Side-chain changes in a minibinder against a Devosia HNH endonuclease

The target is an HNH endonuclease from Devosia, or possibly one domain of it, with this sequence: MASANGDGFGDNPQGGFATGASLDVYEAIYRLVMTAYGYRCALTGEQFAPDTGLVHPHLEVVAIRPREAGGPLAIDNYLALEEHAARAFRFGHFVVEDDYRVVIRNPGAFHAGLRPHADGRLLVPAEQLFRPNPAYLAFHRAMPPGT

The site is a helical face and its neighbouring loops, a hydrophobic patch with charged residues around the rim. The starting design is a helical minibinder of 77 residues: RRRGRIKRRIIRIFIKKIRRRFSKNRKGRRILAEFIAALEIIADDDDEEVIRFFRQISRYLIKLLDLFEDEDEEEEE

Folding the sequences together gives this model.
């Protein structure tokens, strides 16, 4: 199984799986989300090549509204983010508006090499089904920041 | 139970159609292989949330098949 559990997530796929769903469903979500995002970090645009493995160690699938906060198992509740962007997102150091504009709240908390895309917007999939849902983005913006 | 069996049957049919398209269309083959692997996992999990997740993406699967149909018609030209 891929090493995505806990590594850079803040939580594992359990955040998206309420009760009887198997841990293997995380692999399915990872594959679908990464396919939709082209294996590219949505914040930075960095391209990761798909491997024969299931998970790149530095590219994470991140729930926008975490399971423990009521986030559903829904394809539009997930982002593809490289590890430093994933951490920054989970701690609320940047948030995303309904039109996908990125708002940086704590630039001093960013890892030194983290470079948001010059457009100032999240790089979202062309297919609307996979695009982040504004309701989950609004929830994330309202979450208390981490440290 | 019954919905899980229907889901698995639909998924198997869809995977068969995708694999048939793979043999004739090389574009996006890696992306579709990842999609097939994800569908196989979803087929094996009958939890209600997973069934609902499958229903959410089923419209995209149909759209994906239509794209392959269009490319096949272009090649027959």
């Amino acid at each position: 199984m891929a090493s995505a559990n806990g590594d850079g997530f803040g939580d594992n796929p359990q955040g998206g799986f309420a009760t009887g769903a198997s841990l293997d469903v995380y692999e399915a979500i990872y594959r679908l989300v990464m396919t939709a995002y082209g294996y590219r970090c949505a914040l930075t645009g960095e391209q990761f090549a798909p491997d024969t493995g299931l998970v790149h160690p530095h590219l994470e699938v991140v729930a926008i509204r975490p399971r423990e906060a009521g986030g559903p198992l829904a394809i539009d509740n997930y982002l593809a983010l490289e590890e430093h962007a994933a951490r920054a997102f989970r701690f609320g150091h940047f948030v995303v508006e309904d039109d996908y504009r990125v708002v940086i709240r704590n630039p001093g908390a960013f890892h030194a090499g983290l470079r948001p895309h010059a457009d100032g917007r999240l790089l979202v999939p062309a297919e609307q089904l996979f695009r982040p849902n504004p309701a989950y983005l609004a929830f994330h913006r309202a979450m208390p920041p981490g440290t | 139970r019954r919905r899980g069996r229907i889901k698995r049957r639909i998924i198997r049919i869809f995977i068969k159609k995708i694999r048939r398209r793979f043999s004739k269309n090389r574009k996006g083959r890696r992306i579709l292989a990842e999609f097939i692997a994800a569908l196989e996992i979803i087929a094996d999990d009958d939890d209600e949330e997973v069934i609902r997740f499958f229903r959410q993406i089923s419209r995209y699967l149909i759209k994906l098949l239509d794209l392959f149909e269009d490319e096949d018609e272009e090649e027959e030209e």

The binder's second helix lies along the target helix running from D24 to T35, while its third helix reaches target R67, the L73 to I75 loop, and E127, L129 and F130. Every structure and effect on binding described here is computed rather than measured. Each candidate is made from the working design, the best one so far, and compared with it.

1. F53L changes a residue in the third helix whose ring lies against target I29, L32, L73, A74 and I75. The replacement makes predicted binding stronger and is carried forward. Leucine keeps only I29 and L73, and the binder shifts: its E34, F35 and I42 gain contact with target T35, I75 and D24, respectively, while its R30, A38 and I41 leave target P50, R31 and A28. The smaller side chain may let the helices settle more comfortably on the patch.

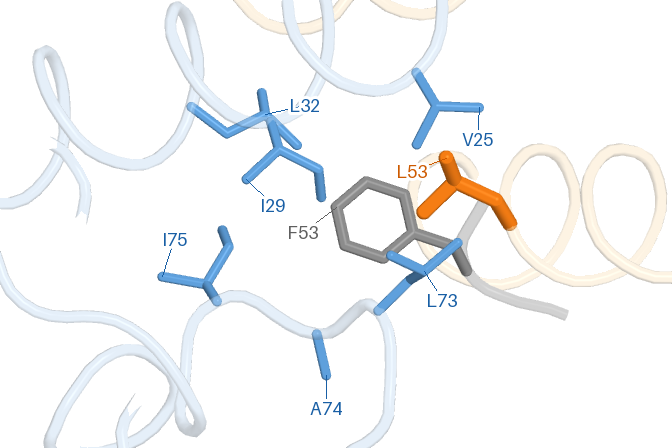
F53L beside target V25, I29, L32, L73, A74 and I75, with the old side chain in gray, the new one in orange and target residues in blue. Here and below, any dashes link polar atoms that lie close in one sampled model; the description keeps to bonds found in a majority of the models.

2. R8Q lies in the first helix, where the arginine has no lasting contact with the target. Relative to the working design, it weakens the modelled association, so R8 stays. Glutamine makes no lasting contact either, and the interface offers no explanation.

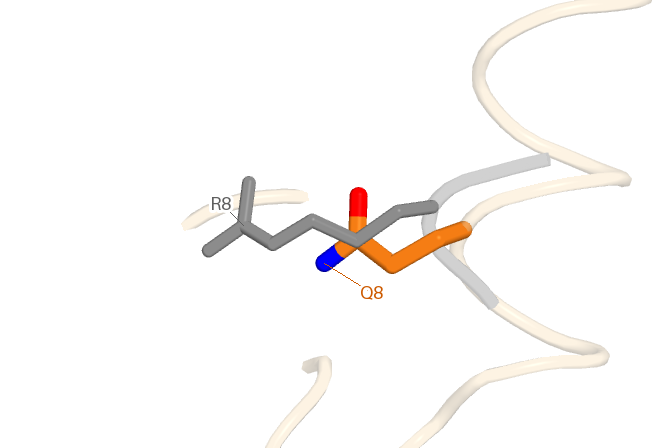
R8Q, with no target residue near enough to be drawn.

3. The next candidate is I31Y/A38I/I41Y/E49I. Binder I31 grazes target T35, A38 sits against A28 and L32, I41 meets D24 and E27, and E49 pairs with R67 while touching L73. This binder is predicted to bind far more weakly than the working design and is dropped. It cannot be placed reliably on the target. Crowding along the second helix and loss of the salt bridge are both plausible causes, but they cannot be separated.

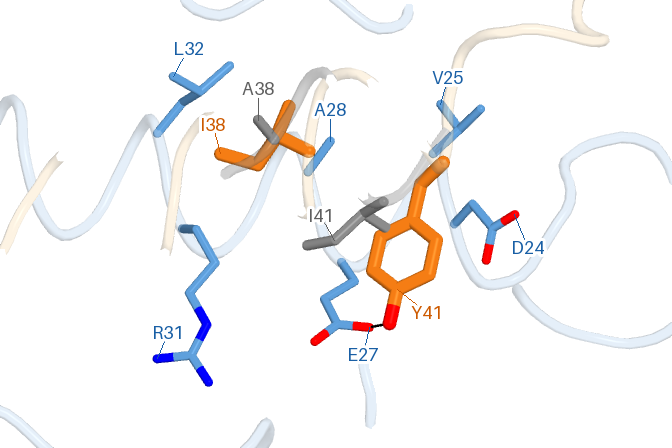
I41Y and A38I with target D24, V25, E27, A28, R31 and L32.

4. G28R/E34Q/I42V/R59H alters binder E34, which forms a salt bridge with target R31 and touches T35, and binder I42, which rests on target D24. Binder G28 and R59 have no steady partners. The set makes computed binding stronger, and all four replacements are kept. Q34 hydrogen-bonds to R31 and retains T35, while V42 only brushes D24 and A28. Elsewhere, binder F35 gains target T35 and binder Y60 gains target L32. The benefit may come from this repacking, though no single replacement can be credited.

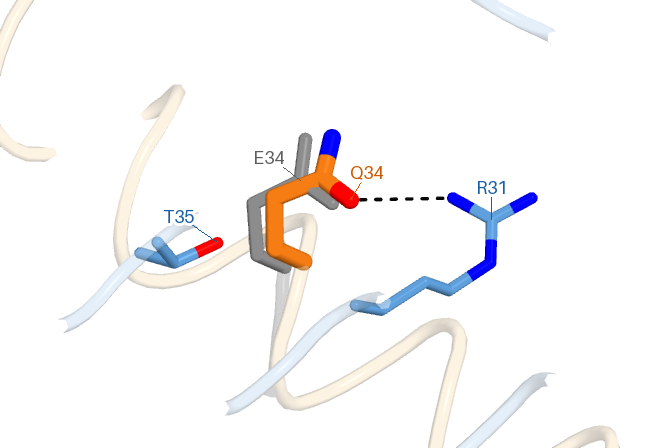
E34Q with target R31 and T35.

5. I31Y/A38N/L53A/Y60I spans both contacting helices. Binder I31 touches target T35, A38 meets A28 and L32, and L53 meets I29 and L73. Binder Y60 lies among target L32, I75, L129 and F130 and hydrogen-bonds to the I75 backbone. Relative to the working design, the set greatly weakens the predicted association and is discarded. No dependable binding mode emerges. Stripping hydrophobic surface from the third helix while enlarging side chains on the second probably spoils the fit.

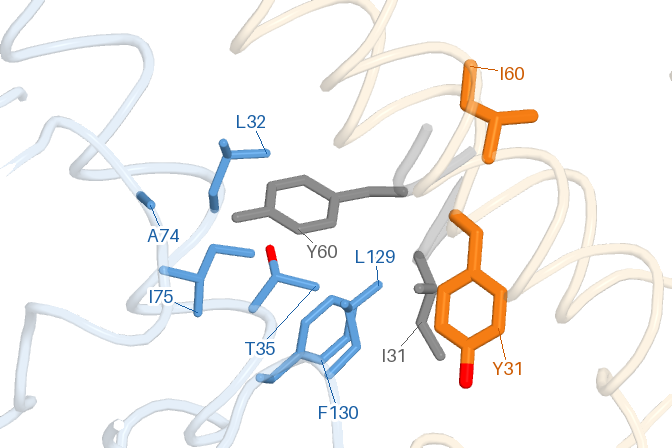
Y60I and I31Y, with the candidate laid onto the earlier design's pose, near target L32, T35, A74, I75, L129 and F130.

6. Next comes Y60F/L67I, which removes the hydroxyl from the tyrosine bonded to the target I75 backbone and changes a leucine that just reaches target E127. This binder is expected to bind far more weakly than the working design and is not kept. F60 still touches I75 and F130, but loses the hydrogen bond along with L32 and L129. I67 skims E127 and L129, and binder F35 comes away from target T35 and I75. The hydroxyl may hold the ring, and thus the helix, in register, although position 67 could contribute too.

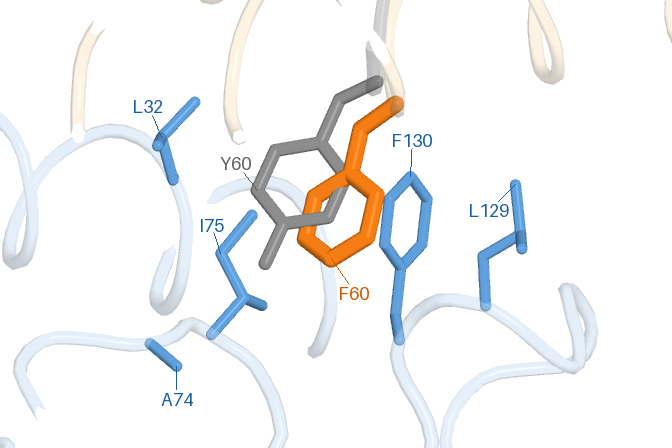
Y60F among target L32, A74, I75, L129 and F130.

7. E49N/L67P replaces the glutamate that pairs with target R67 and touches L73, together with the leucine grazing target E127. It makes predicted binding much weaker, and the working design stands. N49 has no salt bridge and only a glancing contact with L73, and P67 has no steady partner. The binder moves, so that its F35, L53 and Y60 lose target I75, L73 and L32, respectively, although Y60 gains E127. Either the lost charge pair or proline's disruption of helical hydrogen bonding could be responsible.

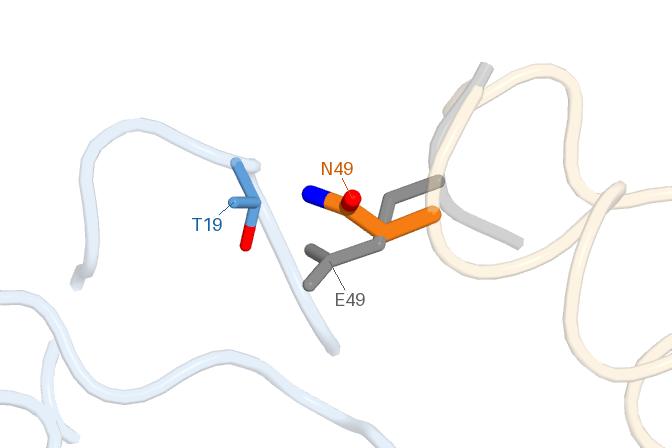
E49N near target T19, with the old binder laid onto the new pose.

8. I41L/L67K changes opposite ends of the interface, where binder I41 lies against target D24 and E27 and binder L67 lightly touches target E127. Relative to the working design, the pair strengthens the modelled association and is adopted. L41 keeps its neighbours and adds target A28, while K67 forms a salt bridge with E127. Binder V42 and V50 both gain target V25, though binder Y60 loses target L32. Closer packing and a complementary charge at the rim may both help, in unknown proportions.

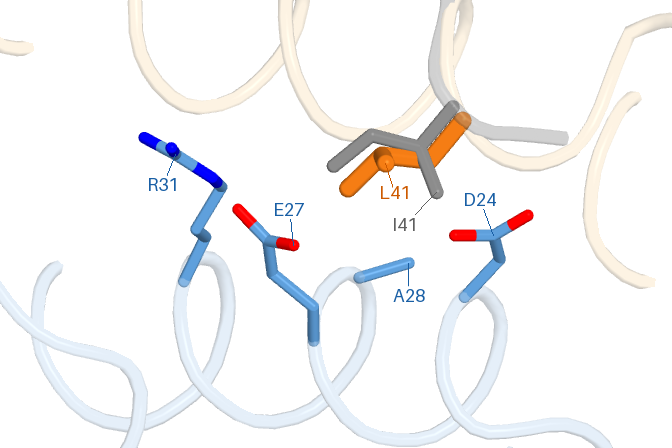
I41L with target D24, E27, A28 and R31.

9. Q34R/A37Q/A38S/Y60H replaces binder Q34, which hydrogen-bonds to target R31 and touches T35, and the two alanines that face target R31, A28 and L32. It also replaces the tyrosine held against target I75 and F130. This binder is computed to bind far more weakly than the working design and is set aside. Its position is too uncertain for contacts to be read. Arginine might repel target R31, and the more polar side chains may suit the patch poorly.

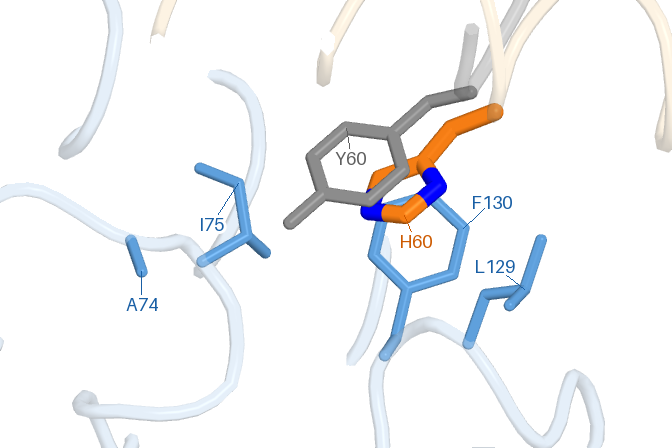
Y60H with target A74, I75, L129 and F130.

10. K24P/I31L changes a loop lysine with no steady target contact and the isoleucine resting on target T35. The pair makes predicted binding weaker and is not carried forward. L31 only grazes T35, and binder Q34, L53 and L64 lose target T35, L73 and F130, respectively. The interface appears to loosen, but this candidate alone cannot show which replacement is the cause.

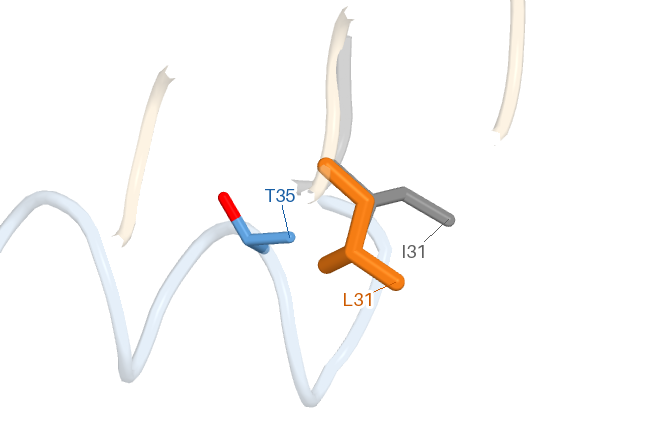
I31L beside target T35.

11. F14Y adds a hydroxyl to a ring in the first helix that has no regular contact with the target. Relative to the working design, it sharply weakens the predicted association, so F14 is retained. Tyrosine has no regular contact either, leaving the result unexplained by the interface. If the ring belongs to the binder's own core, burying a hydroxyl could disturb the helices.

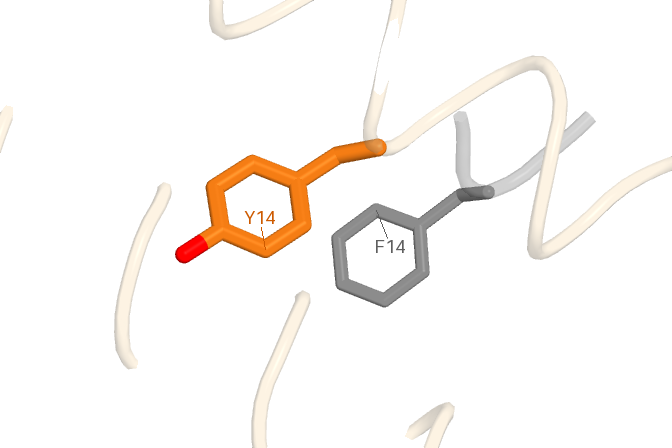
F14Y, with the old binder laid onto the new pose and no target residue close enough to be drawn.

12. I31L/E76A changes the isoleucine against target T35 and a glutamate near the binder's C terminus that has no steady partner. This binder is predicted to bind more weakly than the working design, and neither replacement is kept. L31 still meets T35, while binder L53 loses target L73. That loss may contribute, though its link to either replacement is unclear.

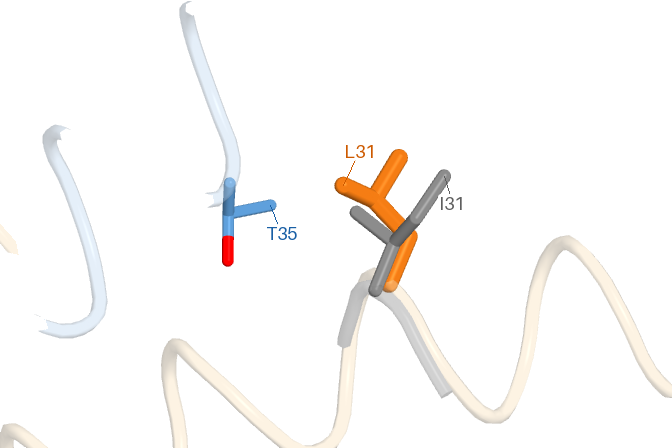
I31L with target T35.

13. I31L alone changes only the branching of the side chain on target T35. It makes computed binding weaker, and I31 stays. Leucine maintains the contact, so the contacts do not account for the difference, and isoleucine's shape may simply fit better. Since this replacement is unfavorable by itself, it probably contributes to the results of candidates 10 and 12.

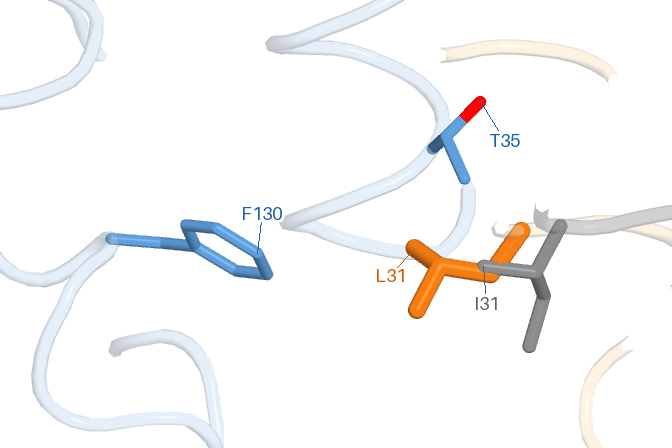
I31L near target T35 and F130.

14. N25K/I31L combines the same replacement at target T35 with one at a loop asparagine that lacks a lasting target contact. Relative to the working design, the pair weakens the modelled association and is dropped. K25 finds no steady partner, and L31 touches T35 only lightly. The added charge does not appear to offset the cost of the leucine.

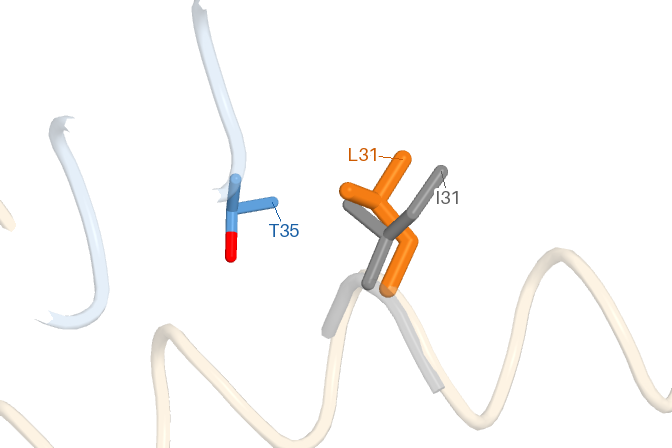
I31L and the neighbouring target T35.

15. F35M/A37V/A38V/L53M reworks the hydrophobic centre. Binder F35 lies among target L32, T35, I75 and F130, A37 meets R31, A38 meets A28 and L32, and L53 meets I29 and L73. This binder is expected to bind far more weakly than the working design and is discarded. In a shifted pose, M35 touches target L129 and F130, V37 loses contact, V38 keeps its neighbours, and M53 trades L73 for I75. Binder R28 gains a salt bridge with target E127, but binder Q34, L41 and I57 lose target R31, E27 and L32, respectively. The valines may push the helix out of register, and flexible methionine may substitute poorly for the ring.

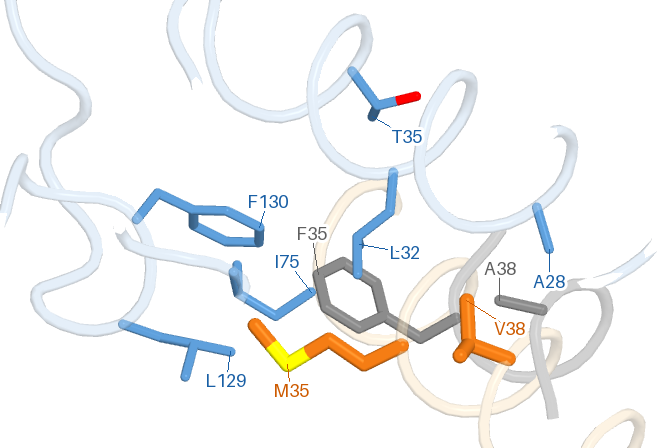
F35M and A38V among target A28, L32, T35, I75, L129 and F130.

16. L41K puts a positive charge where leucine lies against target D24, E27 and A28. It makes predicted binding weaker, so L41 remains. Lysine still touches D24 and E27 and forms a salt bridge with E27, but it loses A28. A charge pair at the rim, competing with water, is probably worth less here than leucine's nonpolar fit.

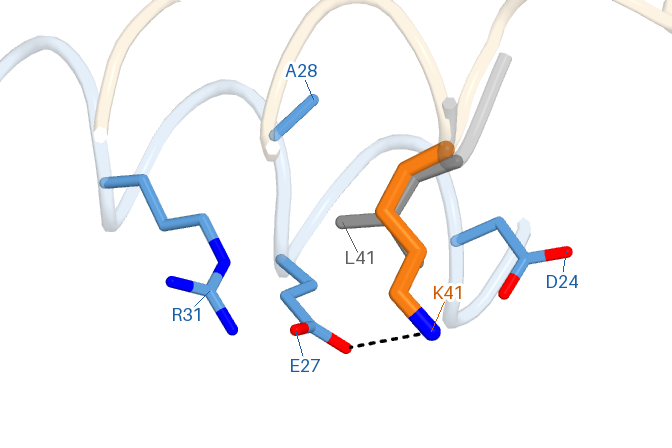
L41K with target D24, E27, A28 and R31.

The best design overall is candidate 8, which carries G28R/E34Q/I41L/I42V/F53L/R59H/L67K. It is predicted to bind far more strongly than the starting design, with a confidently modelled interface. Its sequence is: RRRGRIKRRIIRIFIKKIRRRFSKNRKRRRILAQFIAALELVADDDDEEVIRLFRQISHYLIKLLDKFEDEDEEEEE

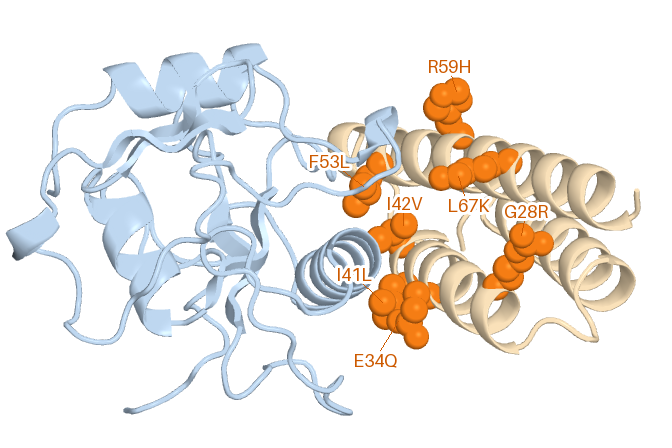
The whole final complex, with the target in pale blue, the binder in pale orange and side chains that differ from the start as orange spheres.

For this target, the predictions favor two helices that cover the hydrophobic patch with closely fitted side chains. On the binder's second helix, that means isoleucine rather than leucine at 31 against target T35, F35 reaching target L32, I75 and F130, and leucine rather than lysine at 41 over target A28. Small residues at binder 37 and 38 also look favorable, although they and F35 are only ever changed in groups. On the third helix, leucine is preferred to phenylalanine at 53, and Y60 appears to supply both a ring against target I75 and F130 and a hydrogen bond to the I75 backbone.

At the rim, the favored design pairs binder Q34 with target R31, binder E49 with target R67, and binder K67 with target E127, though none of these is tested alone. The predictions argue against trading nonpolar packing for a salt bridge at 41, and against combinations that enlarge A38, remove the Y60 hydroxyl or put proline in the third helix. They also favor keeping binder R8 and F14, even though neither makes steady contact with the target.